Designing an antibody Fv against small ribosomal subunit protein bS6

The target is bS6 from Spirochaeta thermophila: MTSLAISLKMVRQAEKRRKTVRTYELVCVFRSEQELYAQGKQKTVEVLSKHEAQIQKEEDMGERQLAYQIKKQTRGHYYVWVFNAKPEIISKLEHDLKYIPEVLRFLVTRVDTK

The starting Fv, with each chain numbered sequentially: VH: EVQLVQSGAEVKKPGESLKISCKGSGYDFDDYRLGWVRQMPGKGLEWMGIIFLFWGGARYSPSFQGQVTISADKSISTAYLQWSSLKASDTAMYYCARGLGFTSFLGFWGQGTLVTVSS VL: DIVMTQSPDSLAVSLGERATINCKSSQSYLSSSSSKNNLAWYQQKPGQPPKLLIYWTDERASGVPDRFSGSGSGTDFTLTISSLQAEDVAVYYCQQGYGNTATFGQGTKVEIK

A model of the two together, with the target as the first chain:
């Protein structure tokens, strides 16, 4: 295999990885006050849309007592989105979520399908 | 590769304490739920509870609340199931299992730990 | 309070024939913002830990043959094995999740007729 052929294979593999869509879960803990919860949820959907994340499923996990205070809150409202996205947008998504005041905490994980 | 390796079989007497373990590898231990499932001899599966370090603790099935303690040691990627005083009715196979993600689906299972409690 | 009831308790099916297992929930747990139930099916062969087959009512887990399918909504759910194979002899459990907790059905034993 020539040096050029090896280089082209590496470029094609890199392009394929960037185009590959994967399934992720976003867990958010929102402010539990009804209006703040609704605002946080809406802002999070806007962030997902901004980064072209394709929402597949959602689950309202309800209000829960927190094991620790988070931003001086003792309760939070838990919500899960399952979405498809390119891996390259995940850090941008996390960056934007950090600045939503109604989001007490969040975690993005890849769904292990294999 | 995600793996859950449980501690070995136990033979105990009523009234003794016991702590069994489940060591996780191949993933970020804090990022996923890890649950415990009981199966009494010849019986079906019973969901006991989970631990999820993102939430800072354990959550239990109502049937098991106050009967067992679920804990973890992040530094060695290990979860525990613990009794302060065993009963003969605690004789069962105990599985640990990890979720696929945040949801309650149990995609990865340990090999099981047989606990026998008899006089 | 949540009860998951499977039927039948035991099922004998000829090789290559269709096996159908039903699971009924005492309450519906479809979230207000989701179109699918948090419902799973597990397979347990003798002497082995359970194995996840189906999650989110109808999605196959990785490596699960396409002869396994799930369906249903609300309180009534079905696992179907379209063409039973010898290796499918096992006990099958449904499970519904709700919040931080979950409940298993009592199990259905599938055998070769």
């Amino acid at each position: 295999m020539t040096s050029l052929a090896i280089s082209l294979k590496m470029v094609r593999q890199a392009e394929k990885r960037r185009k590959t869509v994967r399934t992720y879960e976003l867990v958010c803990v929102f402010r539990s006050e009804q209006e703040l919860y609704a605002q946080g949820k809406q802002k999070t959907v806007e962030v997902l849309s901004k980064h072209e994340a394709q929402i597949q499923k959602e689950e309202d996990m309800g209000e829960r007592q927190l094991a620790y205070q988070i931003k001086k809150q003792t309760r939070g409202h838990y919500y899960v989105w399952v979405f498809n996205a390119k891996p390259e947008i995940i850090s941008k998504l996390e960056h934007d979520l950090k600045y939503i005041p109604e989001v007490l905490r969040f975690l993005v994980t890849r769904v292990d399908t294999k | 590769e995600v793996q859950l390796v449980q501690s070995g079989a136990e033979v105990k007497k009523p009234g003794e304490s016991l702590k069994i373990s489940c060591k996780g590898s191949g993933y970020d231990f804090d990022d996923y739920r890890l649950g415990w499932v009981r199966q009494m001899p010849g019986k079906g599966l019973e969901w006991m509870g989970i631990i999820f370090l993102f939430w800072g603790g354990a959550r239990y099935s109502p049937s098991f609340q106050g009967q067992v303690t679920i804990s973890a040691d992040k530094s060695i990627s290990t979860a525990y199931l613990q009794w302060s005083s065993l009963k003969a009715s605690d004789t069962a196979m105990y599985y640990c299992a990890r979720g696929l993600g945040f949801t309650s689906f149990l995609g990865f299972w340990g090999q099981g730990t047989l606990v026998t409690v008899s006089s | 309070d949540i009860v998951m009831t499977q039927s039948p308790d035991s099922l004998a099916v000829s090789l290559g024939e269709r096996a159908t297992i039903n699971c009924k929930s005492s309450q519906s747990y479809l979230s207000s913002s989701s179109s699918k139930n948090n419902l799973a099916w597990y397979q347990q062969k003798p002497g082995q830990p359970p194995k996840l087959l189906i999650y989110w009512t109808d999605e196959r887990a990785s490596g699960v043959p396409d002869r396994f399918s799930g369906s249903g909504s609300g309180t009534d759910f079905t696992l179907t094995i379209s063409s039973l194979q010898a290796e499918d002899v096992a006990v099958y459990y449904c499970q519904q999740g709700y919040g931080n907790t979950a409940t298993f059905g009592q199990g259905t034993k599938v055998e070769i007729k």

All structures and outcomes here are computed, so each verdict reflects a predicted interface and not a measured affinity.

The first round tries heavy G101K, at a CDR-H3 glycine that only grazes target E25. Predicted affinity decreases, and the starting design remains the current lead. The model cannot place the variant with confidence. Lysine might in principle pair with E25, but this position may lack room for a long side chain.

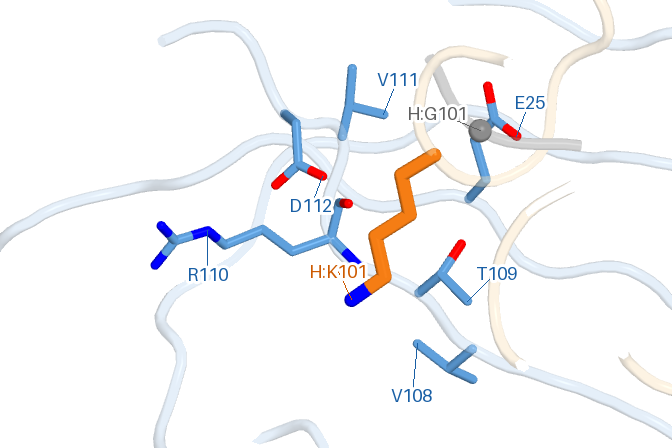
Heavy G101K laid onto the earlier pose near target E25 and V108 to D112, with the old residue gray, the new one orange and the target blue. Each close-up shows one of several predicted models, with close polar atoms joined by dashes; the text goes by what most predictions agree on, which may be fewer bonds.

Round two makes heavy L100E next door, where the leucine lightly touches target R110, V111 and D112. The mutation is predicted to destabilize the complex and is dropped. Again no reliable pose emerges, though repulsion between the new carboxylate and D112 is a plausible cause.

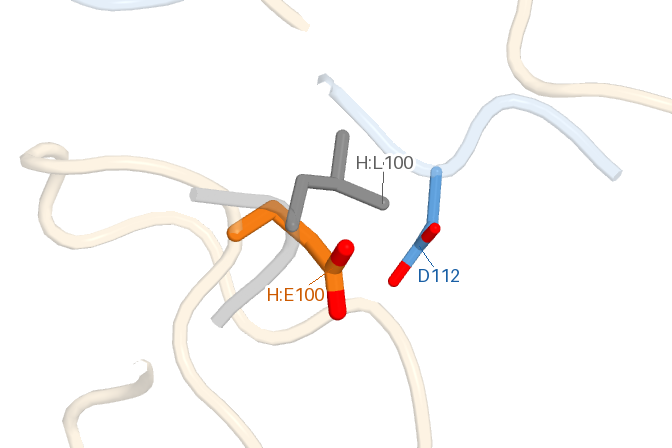
Heavy L100E laid onto the earlier pose beside target D112.

Round three tests light G99R in CDR-L3, whose glycine skims target E59, M61 and R64. Predicted affinity increases, and the variant becomes the current lead. The arginine forms a salt bridge with target D60, hydrogen bonds to that residue's backbone and rests against M61, while its own backbone bonds to E59. Light Y98 and N100 also settle against the target. A long, positive side chain seems well suited to this acidic stretch.

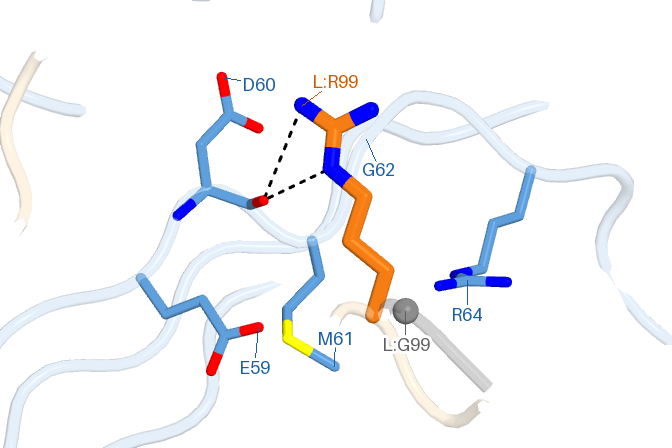
Light G99R with target E59, D60, M61, G62 and R64.

In round four, heavy T103F replaces a CDR-H3 threonine that makes a backbone hydrogen bond to target E25. This is predicted to boost binding, and the mutation is carried forward. The ring lies against target E25, E59, V80 and V82. Although the hydrogen bond goes, covering nonpolar strand surface that threonine could not reach probably more than compensates.

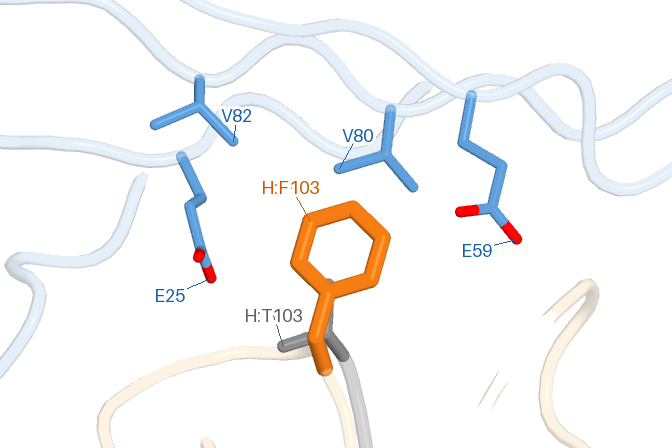
Heavy T103F with target E25, E59, V80 and V82.

Round five combines heavy F102L + light S31Y + light G97K. Heavy F102 contacts target V27, M61 and V80 and bonds to E25 through its backbone, while light S31 and G97 brush target E58 and E59, respectively. By the model, the variant is less likely to bind, so the current lead stands. The leucine keeps E25 and V27 but loses M61 and V80. The tyrosine hydrogen bonds to target E59, the lysine finds no stable partner, and the salt bridge from light E59 to target K57 disappears. These losses may outweigh the gains, but no single mutation can be blamed.

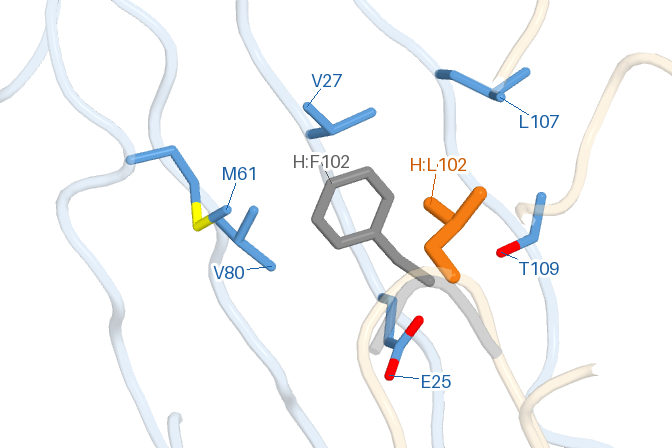
Heavy F102L with target E25, V27, M61, V80, L107 and T109.

Round six brings heavy D31I + heavy F54R + light Y98L. Heavy D31 rests on target L107 and T109, and light Y98 on target E59. Heavy F54, in CDR-H2, lies across target R105, F106 and L107, with a backbone hydrogen bond to R105. The set is predicted to diminish binding and is discarded. The isoleucine preserves the aspartate's contacts, but the arginine and leucine only graze the target. Trading a well-seated ring for a positive charge beside R105 is a likely cost, though this round does not isolate it.

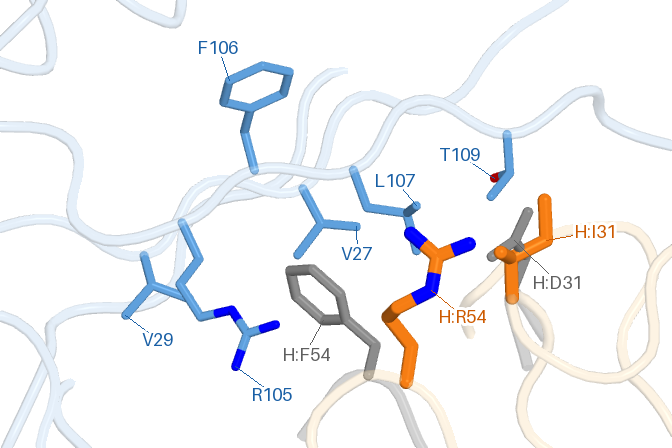
Heavy F54R + heavy D31I with target V27, V29, R105, F106, L107 and T109.

Round seven tries light S62G, at a CDR-L2 serine in faint contact with target T113 and K114. Predicted affinity is essentially unchanged, and the serine stays. Glycine still brushes T113, suggesting that the hydroxyl contributes little in this design.

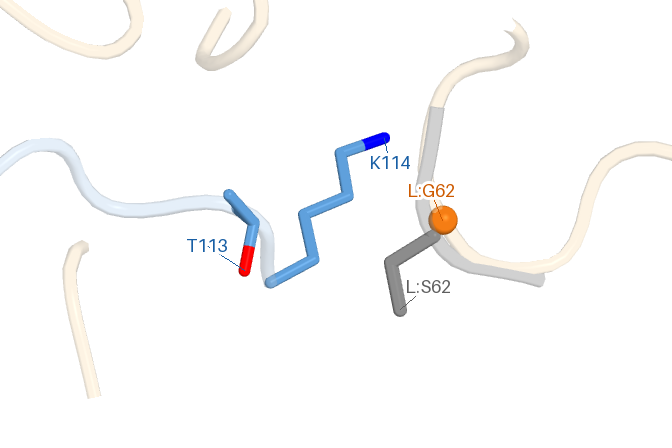
Light S62G with target T113 and K114.

Round eight introduces heavy W55F + G57D + F102I. Heavy W55 covers target V27, V29 and Y78, heavy G57 has no lasting contact, and heavy F102 sits as before on target V27, M61 and V80. Together they are predicted to stabilize the complex, and all three enter the current lead. The smaller ring at 55 keeps Y78 and shifts toward target M61 and R64, which the new aspartate also just reaches. The isoleucine retains the backbone bond to target E25 and, unlike the earlier leucine, holds both V27 and V80. Better shape and charge matching may be responsible, but the credit belongs to the group.

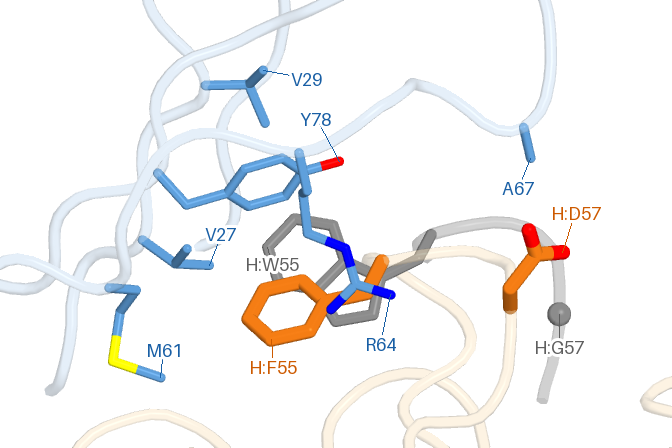
Heavy W55F + G57D with target V27, V29, M61, R64, A67 and Y78.

Round nine makes heavy F54Q alone. In the current lead, this phenylalanine spans target V27, V29, Y78, R105, F106 and L107. Predicted affinity decreases sharply, and the mutation is rejected. Glutamine keeps the backbone bond to R105 but lies against only L107, and neighbouring heavy F55 leaves target M61 and R64. Since the hydrogen bond survives, the position's value probably comes from the ring's broad nonpolar contact.

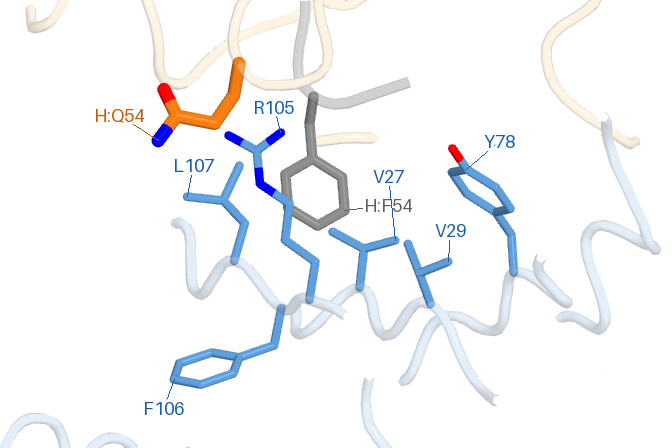
Heavy F54Q with target V27, V29, Y78, R105, F106 and L107.

Round ten tests heavy F54Q + L100S + F103W. Heavy F54 occupies the same patch, heavy L100 shares a backbone hydrogen bond with target D112, and heavy F103 covers target E25, E59, V80 and V82. The model finds this variant much less likely to bind, and the current lead is retained. Serine adds a hydrogen bond to D112 and touches target T113, but the tryptophan abandons the valines for target M61, perhaps because of its bulk. The glutamine loses the same contacts as before and could explain the drop alone, leaving the other mutations' effects uncertain.

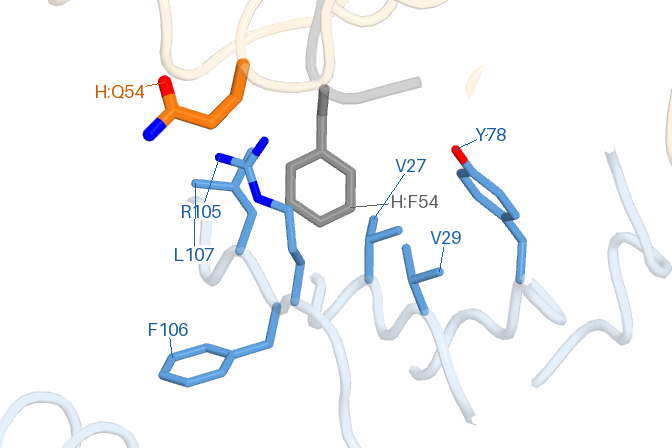
Heavy F54Q, from the triple variant, with target V27, V29, Y78, R105, F106 and L107.

Round eleven joins heavy F54I + heavy F108L + light R99T. Besides heavy F54 on its patch, this involves heavy F108, which leans on target D112 and K114, and light R99, which engages target E59, D60 and M61. The combination is predicted to destabilize the complex severely, and none of it is kept. The pose shifts: isoleucine reaches only target R105 and L107, leucine has no steady contact, and threonine touches E59 without the D60 salt bridge. Shortening side chains at three separate anchors probably removes too much support.

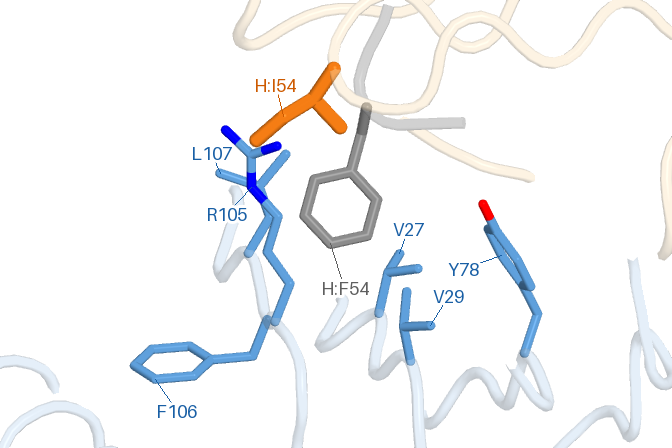
Heavy F54I with target V27, V29, Y78, R105, F106 and L107.

Round twelve tries light N38D, at a CDR-L1 asparagine that hydrogen bonds to target E59. Predicted affinity holds about level, so the current lead stays. The aspartate gains a salt bridge to target K57 but sits near the like charge of E59, and the effects may cancel. Elsewhere, heavy R33 pairs with target E25, while heavy F54 loses target V27 and V29.

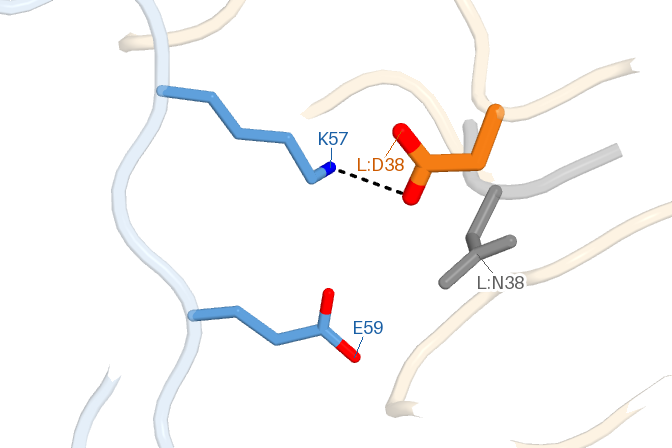
Light N38D with target K57 and E59.

Round thirteen applies heavy D31K + light N38D + light N100G. Heavy D31 makes a backbone hydrogen bond to target T109, light N38 bonds to target E59, and light N100 grazes target M61 and R64. By the model, this variant is more likely to bind, and it becomes the current lead. The lysine lies along target L107, the aspartate again bridges to K57, and the glycine makes only slight contact. Because light N38D was neutral alone, the gain presumably requires one or both of its companions, but the contacts do not clearly explain it.

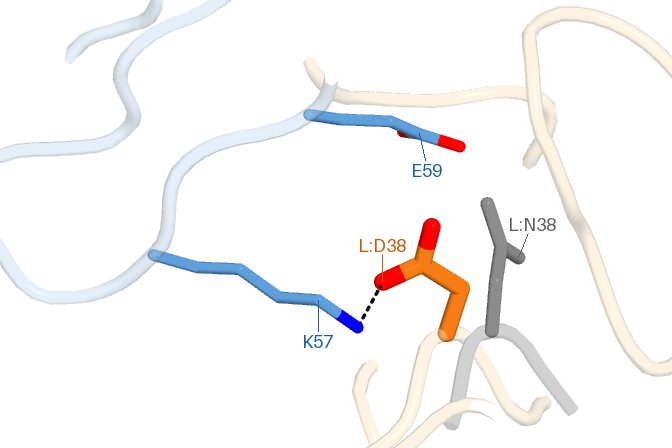
Light N38D, from the triple variant, with target K57 and E59.

Round fourteen tests heavy F54W + light Y55G + light S62E. Heavy F54 now contacts target R105 and L107, the framework residue light Y55 rests on target T113, and light S62 touches T113 and bonds to the K114 backbone. These mutations are predicted to diminish binding and are not adopted. Tryptophan reproduces the phenylalanine's contacts, and glutamate hydrogen bonds to T113, but glycine loses touch with the target. Heavy L100 and G101 also lose their contacts with target V111 and T109. Removing the tyrosine may loosen the grip on the target's tail, though it is not tested alone.

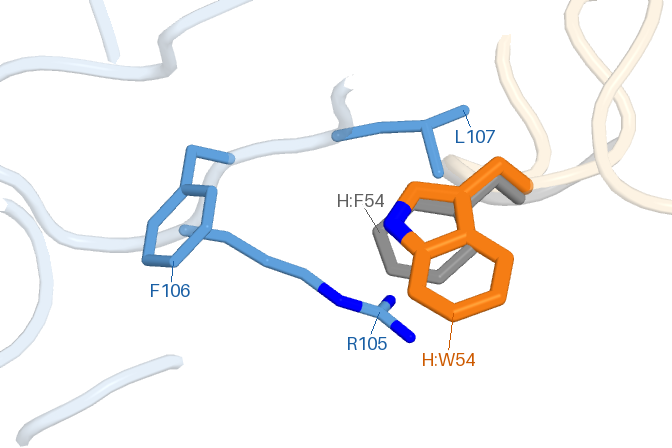
Heavy F54W with target R105, F106 and L107.

The best design is therefore the one from round thirteen, carrying heavy D31K + W55F + G57D + F102I + T103F and light N38D + G99R + N100G. Its interface is modelled with confidence, and its predicted affinity is far above that of the start.

Its sequence is: VH: EVQLVQSGAEVKKPGESLKISCKGSGYDFDKYRLGWVRQMPGKGLEWMGIIFLFFGDARYSPSFQGQVTISADKSISTAYLQWSSLKASDTAMYYCARGLGIFSFLGFWGQGTLVTVSS VL: DIVMTQSPDSLAVSLGERATINCKSSQSYLSSSSSKNDLAWYQQKPGQPPKLLIYWTDERASGVPDRFSGSGSGTDFTLTISSLQAEDVAVYYCQQGYRGTATFGQGTKVEIK

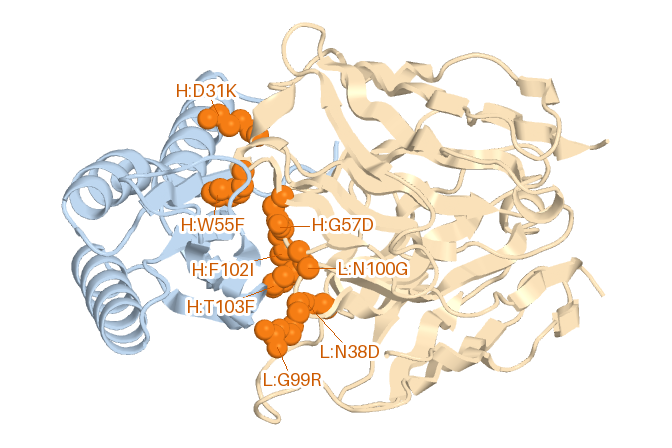
The whole final complex, with the target pale blue, the binder pale orange and side chains that differ from the start as orange spheres.

For this target, the predictions favor nonpolar coverage of the strands, bordered by complementary charges. Phenylalanines at heavy 54 and 55 cover the patch formed by target V27, V29, Y78, R105 and L107, while isoleucine at heavy 102 and phenylalanine at heavy 103 cover the region around target V80 and V82. Heavy L100, heavy F108 and light Y55 hold the target's tail, where heavy R98 pairs with D112. Arginine at light 99 suits the acidic target E59 and D60. Salt bridges from heavy R33 to target E25, heavy D57 to target R64 and light D38 to target K57 complete the interface, though light D38 brings no predicted gain alone. The predictions argue against lysine at heavy 101, glutamate at heavy 100 and a polar replacement for heavy F54, and, less certainly, against shrinking the side chains that anchor the edges.